# Reading a nanobody interface on a tail completion protein

The target was a tail completion protein: MIYDVKELVYATLDSIPEISGHISPQYPDEMTEFPCVVYSTEHAAYFKDSNQEEQQTQWTFTIDIFGQGSLDDIQNEIIGKFEPMGFKYTAVDQNLNGISRIGITFRGIVDNGLLHVFEN

The starting nanobody, numbered sequentially rather than by an antibody scheme, was: QLQLVESGGGLVQAGGSMRLSCAASGTILILTLGWHRQAPGKQRELVAKILVGTPSYDDSVKGRFTISRDNTKNTVYLQMNSLKVEDTAVYYCAAYRSGSSKPDYWGQGTQVTVSS

This is the structural model for those sequences.
């Protein structure tokens, strides 16, 4: 059985007061309330045993933060929650018509037996 | 293997308070952790669980019990207030793999006895 990070990602984001209630796994048709946080996850097998059971899974999750003004505090809160778990990140900043966006990509390998995160 | 060890149980008078601790042998950061209990002759039942900072509780303990965690000590706690005789049970620490409806790991249990 694969440890699925989706519940963890949502619960971690929702634990941050500034964005709680503003988190979605899908982009809205209209972005009318800020801040708006959209996340997505993807995974691939990192190691399967001789019985084809996936023992380690490479997880990647992307967190897009949209807002008016600086998003630095929200970014720092998110990084401060996920980095201690063992996920490494990269981030990009954009400003489009006065709307700020920060995209954060986290990556890590989850051992599905030990239930911890590492990197190769 | 992840190991869970409970402590803090014992005898307490009704209306009293008690705090249970559960030490994990490794990091608990990405785990759902919970407390279950089993009274004599009954099935083991969920009391409380927590993922990250979000707790949930069985209706019979809401407002009286608080689950919390200390990630630096790899420890989860159950603060039990306003204890009732019906809270008498063996209390077990448990850990959940994602997508599981039942725990994947159990501690040995600690006895809590509430006297009238």
């Amino acid at each position: 059985m694969i440890y699925d990070v989706k519940e963890l990602v949502y619960a971690t984001l929702d634990s941050i007061p500034e964005i709680s209630g503003h988190i979605s796994p899908q982009y809205p048709d209209e972005m009318t309330e800020f801040p708006c946080v959209v996340y997505s996850t993807e995974h691939a097998a990192y190691f399967k045993d001789s019985n084809q059971e996936e023992q380690q899974t490479q997880w990647t999750f992307t967190i897009d933060i949209f807002g008016q003004g600086s998003l630095d505090d929200i970014q720092n809160e998110i990084i401060g929650k996920f980095e201690p778990m063992g996920f490494k990140y990269t981030a990009v900043d954009q400003n489009l018509n006065g709307i700020s966006r920060i995209g954060i990509t986290f990556r890590g390998i989850v051992d599905n037996g030990l239930l911890h995160v590492f990197e190769n | 293997q992840l190991q869970l060890v409970e402590s803090g149980g014992g005898l307490v008078q009704a209306g009293g308070s008690m705090r249970l601790s559960c030490a994990a042998s490794g990091t608990i950061l990405i785990l759902t952790l919970g407390w279950h209990r089993q009274a004599p002759g009954k099935q083991r039942e969920l009391v409380a669980k927590i993922l990250v900072g979000t707790p949930s509780y069985d209706d019979s303990v809401k407002g009286r019990f608080t689950i919390s965690r200390d990630n630096t000590k790899n420890t989860v706690y159950l603060q039990m207030n306003s204890l009732k005789v019906e809270d008498t049970a063996v209390y077990y620490c448990a850990a959940y793999r994602s997508g599981s409806s039942k725990p994947d790991y159990w501690g040995q249990g600690t006895q809590v006895t509430v006297s009238s």

Every structure and effect described here was computed by a predictive model, not measured.

## The CDR2 and CDR3 contacts

The first variant combined L51A, R97T and S98Y, and it ranked far lower than the start. Originally, the binder's L51 in CDR2 rested on target helix residues E7, L8 and A11. In CDR3, R97 and S98 hydrogen bonded to the target backbone at N112 and D4, respectively. The variant had no reliable pose, and the loss could not be assigned to any one change.

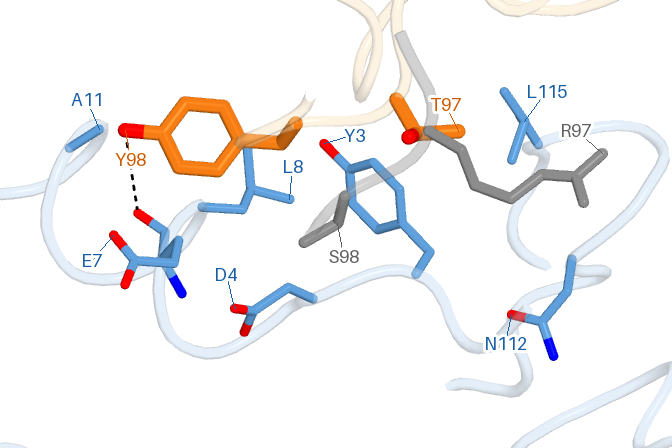
S98Y and R97T near target Y3, D4, N112 and L115, with old side chains in gray, new ones in orange and target residues in blue. Dashes in these pictures mark polar contacts in a single prediction; the text goes by what most predictions agree on, which may be fewer bonds.

L51Y alone also underperformed the start by a wide margin in silico. Again the model could not place the binder with confidence. A rigid aromatic ring may have fitted poorly where leucine had met the helix.

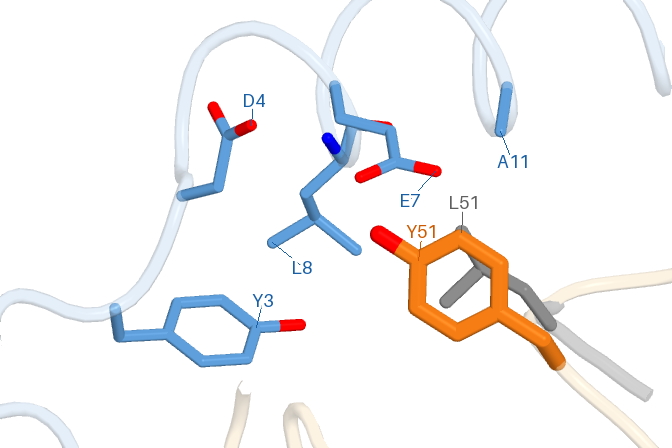
L51Y beside target E7, L8 and A11.

## CDR1 and the CDR3 loop

Together, G26A, T27N and S98N outperformed the start in silico. In CDR1, A26 now grazed target L114, and position 27 shifted its faint contact from target H116 to P84. N98 stayed against target D4 but gave up serine's hydrogen bond to it and the contact with target Y3. Meanwhile, the binder's R97 gained a backbone-to-backbone bond with D4. No single change could take the credit, and all three went forward as the current lead.

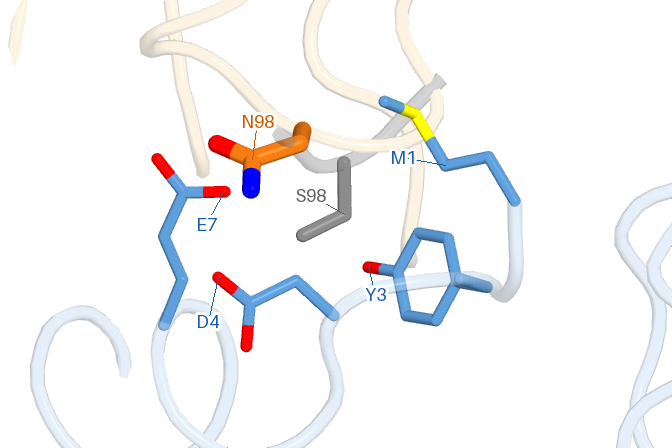
S98N with target M1, Y3, D4 and E7.

Adding K102E left the ranking essentially unchanged, and it was not kept. Neither lysine nor glutamate at this CDR3 position touched the target consistently, which probably explained why reversing the charge mattered so little.

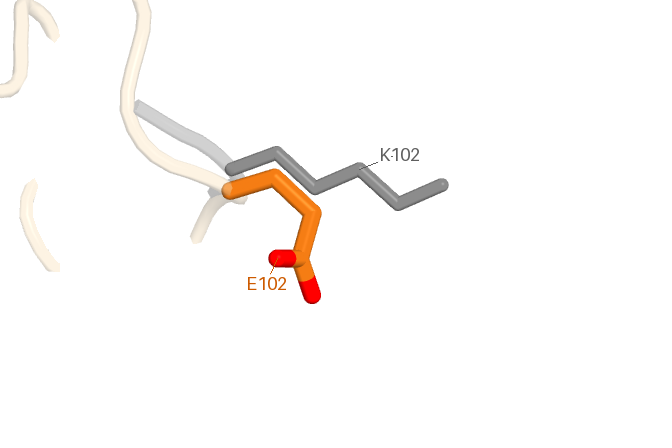
K102E, with no target residue close enough to draw.

A variant with A26S, Y96T and N98I was about as likely to bind as the current lead, by the model. The nonpolar I98 lay against target Y3, E7 and L8 instead of D4, while positions 26 and 96 lost their faint contacts. The binder's R97 traded its bond with target D4 for one to the backbone of M1. Gains and losses may have cancelled, and the current lead stayed.

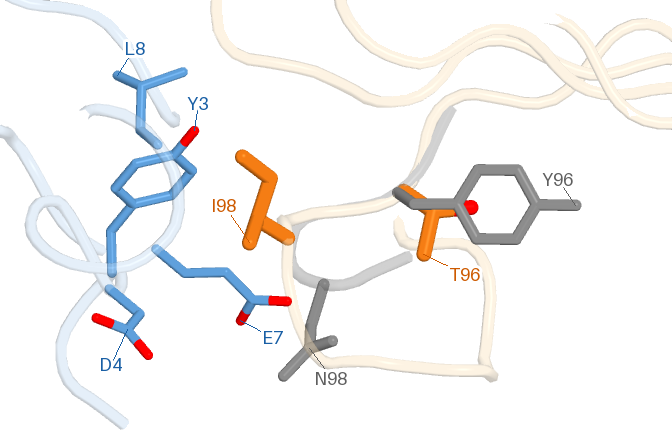
N98I and Y96T near target Y3, D4, E7 and L8, with the old binder laid onto the new pose.

The predicted effect of Y96H, D104N and Y105V was also neutral, so none was retained. The binder's Y105 had leaned on target L115 and hydrogen bonded to the backbone of G113, and valine did neither. H96 made no lasting contact, and N104 only brushed target L115. New packing of the binder's I30 against target L115, H116 and V117 may have compensated.

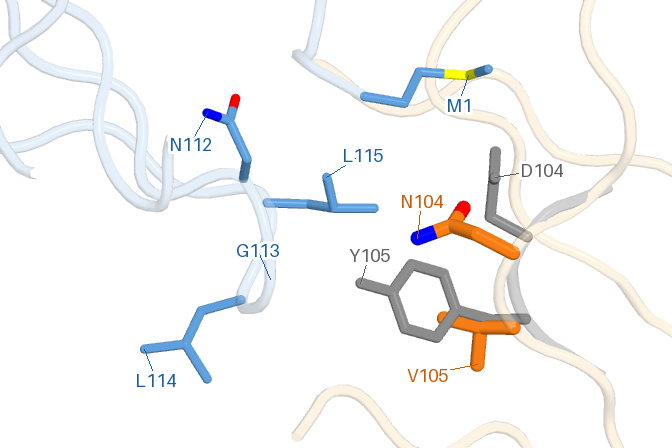
Y105V and D104N near target M1, G113, L114 and L115.

N98H was predicted to destabilize the complex relative to the current lead and was dropped. Histidine touched target D4 as asparagine had, but the neighboring binder residue R97 lost its backbone bond with D4 and its packing against target M1. The ring may have nudged the loop out of position.

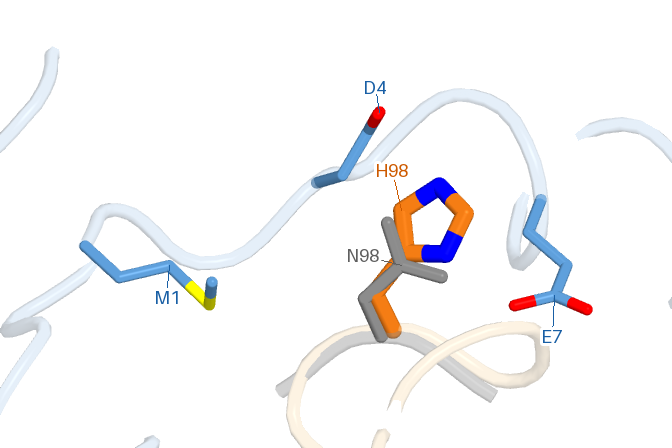
N98H beside target M1, D4 and E7.

The combination of V52S, R97F and S100N ranked about level with the current lead and did not replace it. In CDR2, serine gave up valine's contact with target A11 but added a hydrogen bond to T12. F97 lost arginine's hydrogen bonds and spread over target M1, I2, Y3, N112 and L115, while position 100 still only skimmed target E7. Elsewhere, the binder's T54 gained a bond to the backbone of target A11, and its Y105 lost hold of target G113 and L115. The new contacts may have offset the lost ones.

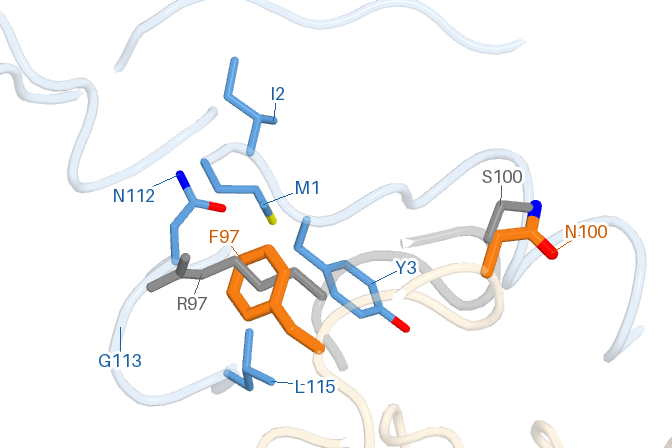
R97F and S100N with target M1, I2, Y3, N112 and L115.

Y96G strongly outperformed the current lead in silico. This CDR3 position hardly met the target in either form: tyrosine grazed target Y3, and glycine grazed L115. Around it, the binder's N27 and R97 gained hydrogen bonds to the target backbone at P84 and M1, respectively, and I30 reached target V117, although CDR3 lost contacts with target D4 and a bond to E7. Replacing a bulky ring with flexible glycine plausibly let the loops settle differently, an advantage not seen in the combinations containing threonine or histidine here. This variant became the current lead.

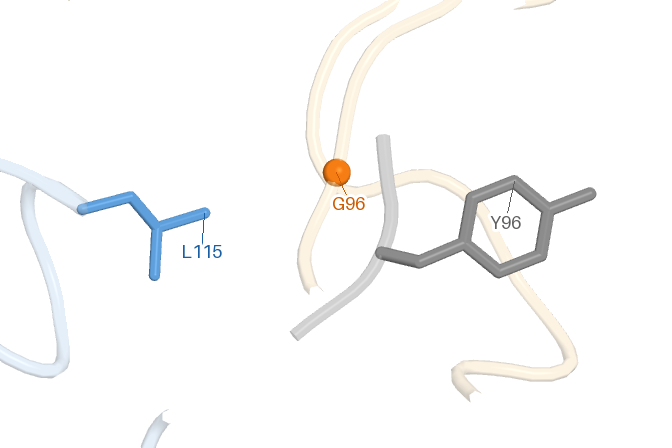
Y96G near target L115.

## Around the target's N-terminal loop and helix

I30L, in CDR1, made the nanobody far less likely to bind, by the model, and was not kept. Leucine preserved the backbone hydrogen bond to target Y3 and the packing against Y3, L8, M85 and V117, and even added H116. However, the binder's N27 and Y105 lost hydrogen bonds, and its D104 left target L115. The local contacts did not explain the drop, though isoleucine's branching near the backbone may have helped seat the binder on this hydrophobic patch.

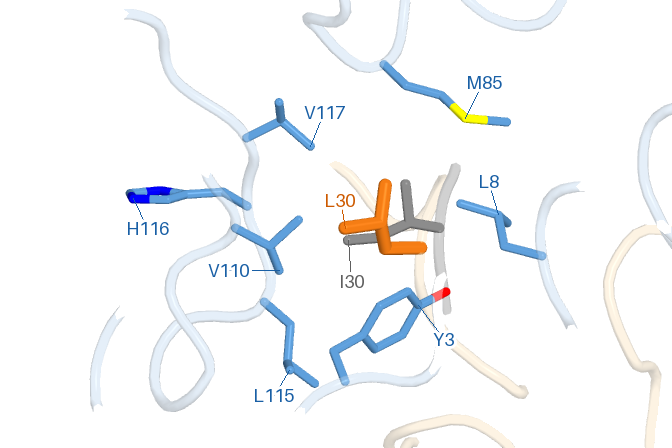
I30L among target Y3, L8, M85, H116 and V117.

Restoring serine with N98S had no appreciable predicted effect, and the current lead kept asparagine. N98 had hydrogen bonded to target Y3 and rested against Y3 and E7, whereas serine touched only E7. A new bond from the backbone of the binder's G99 to E7 may have helped make up the difference.

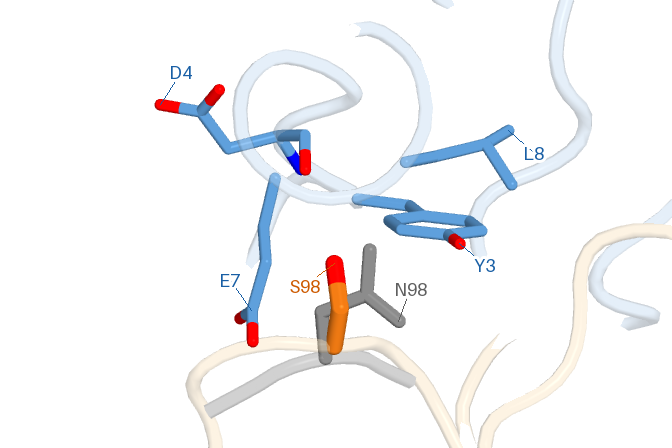
N98S near target Y3, D4, E7 and L8.

L51R ranked alongside the current lead and was not adopted. Leucine's packing against target E7 and A11 gave way to a salt bridge with E7 and a hydrogen bond to Y3. Size alone therefore seemed not to explain the earlier tyrosine result, since arginine, also large but flexible and positively charged, found polar partners here.

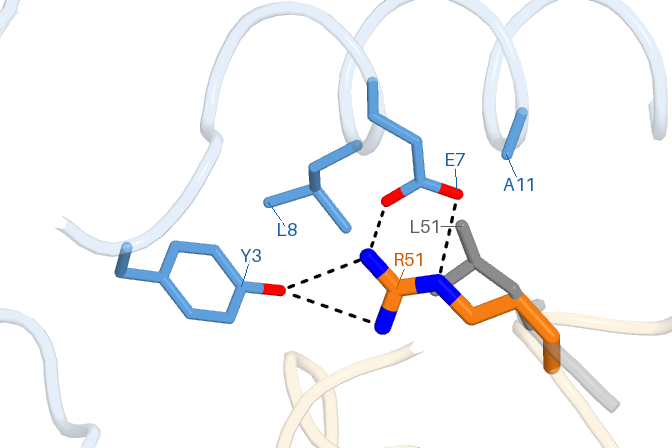
L51R with target Y3, E7, L8 and A11.

## The target's L115 and M85 surfaces

The predicted effect of Y105Q was negative, leaving the current lead in place. Tyrosine at this end of CDR3 had hydrogen bonded to the backbone of target L114, while glutamine found no steady partner. The binder's N27 also lost its bond to target P84. Valine had been tolerated here in an earlier combination, so the value of tyrosine probably depended on its surroundings.

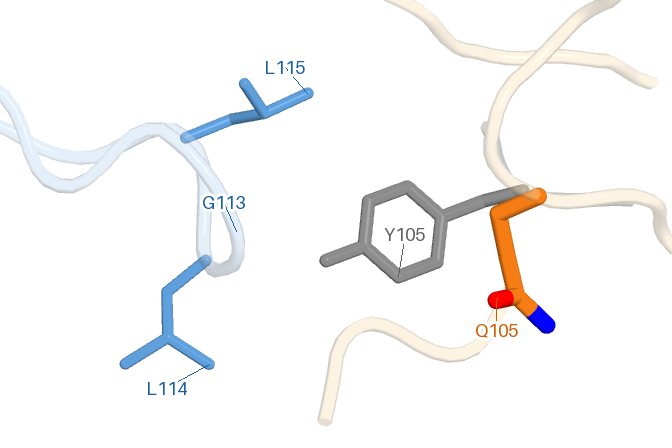
Y105Q beside target G113, L114 and L115.

Next door, D104I ranked lower than the current lead and was set aside. Both side chains lay against target L115, so the more hydrophobic one gained no new partner. The binder's N98 lost its hydrogen bond to target Y3, but the contacts offered no clear explanation.

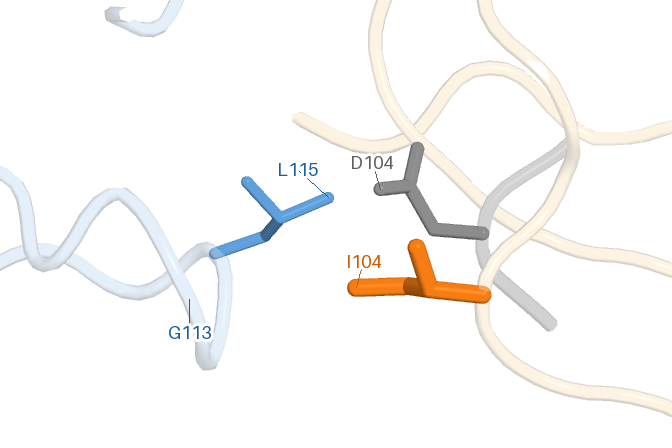
D104I near target G113 and L115.

A variant carrying N27E, L31V and R97F was predicted to destabilize the complex severely and went no further. E27 lacked asparagine's bond to the backbone of target P84, while V31 in CDR1 kept leucine's contact with target L115. F97 still touched target M1, N112 and L115 but lost arginine's hydrogen bonds. Because R97F had also appeared in a neutral combination, it could not be blamed alone.

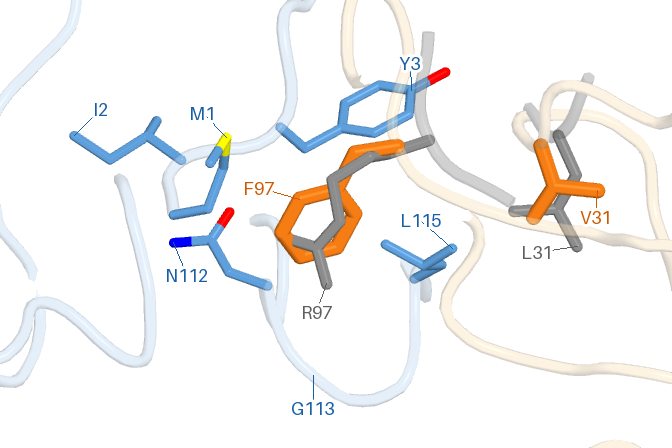
R97F and L31V with target M1, Y3, N112 and L115.

On its own, R97W ranked far below the current lead and was discarded. Tryptophan covered target M1, Y3, N112 and L115 but made neither of arginine's bonds to the backbone at M1 and N112. The binder's N27 and N98 lost hydrogen bonds too. In this setting, aromatic packing apparently could not replace a long side chain able to donate several hydrogen bonds.

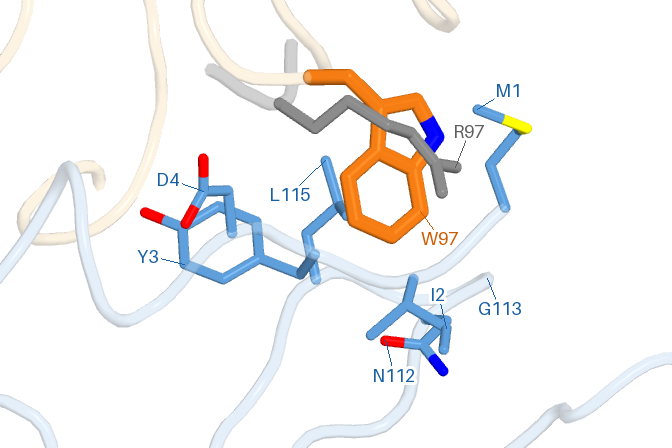
R97W among target M1, Y3, N112 and L115.

L29S underperformed the current lead in silico and was not retained. Leucine in CDR1 had covered target P84 and M85, whereas serine reached only M85. A small polar side chain was probably a poorer match for these nonpolar residues.

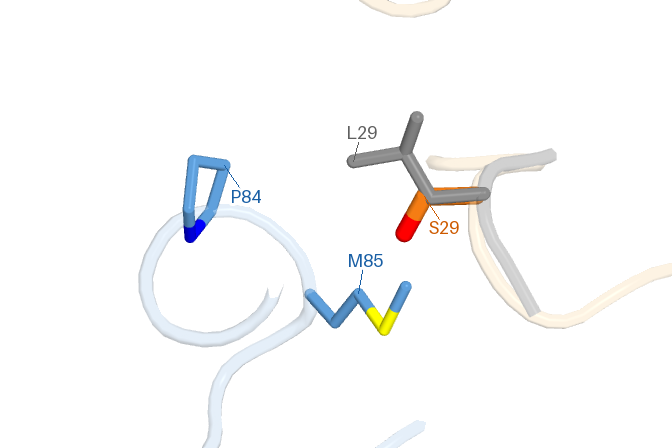
L29S beside target P84 and M85.

## The whole interface

The best design carried G26A, T27N, Y96G and S98N, and it ranked far higher than the start.

Its sequence was: QLQLVESGGGLVQAGGSMRLSCAASANILILTLGWHRQAPGKQRELVAKILVGTPSYDDSVKGRFTISRDNTKNTVYLQMNSLKVEDTAVYYCAAGRNGSSKPDYWGQGTQVTVSS

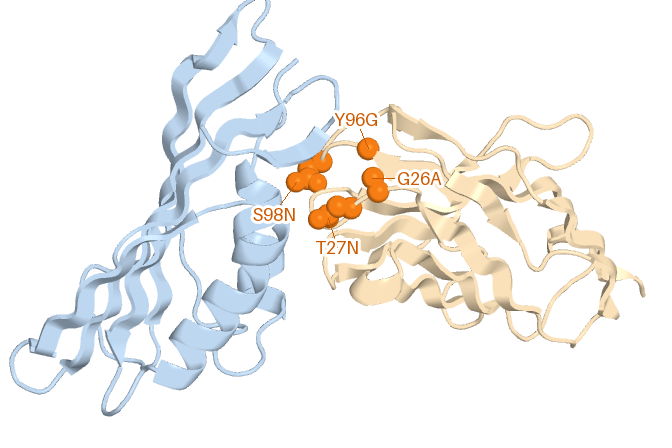
The whole final complex, with the target in pale blue, the binder in pale orange and side chains that differ from the start as orange spheres.

Against this target, the predictions favored a hydrophobic CDR1, with leucine at 29 against target P84 and M85, and isoleucine at 30 against target Y3, L8, M85 and V117. The binder's L31 and V52 added nonpolar contacts and its N27 a hydrogen bond, though none was tested alone. Position 51 accepted either leucine for packing or arginine for pairing with target E7.

In CDR3, the model preferred glycine at 96, arginine at 97 and tyrosine at 105, the latter two bonding to the target backbone. It also favored aspartate over isoleucine at 104, and accepted asparagine or serine at 98. The predictions argued most strongly against tyrosine at 51, tryptophan at 97 and even the conservative leucine at 30, and also against serine at 29, histidine at 98 and glutamine at 105.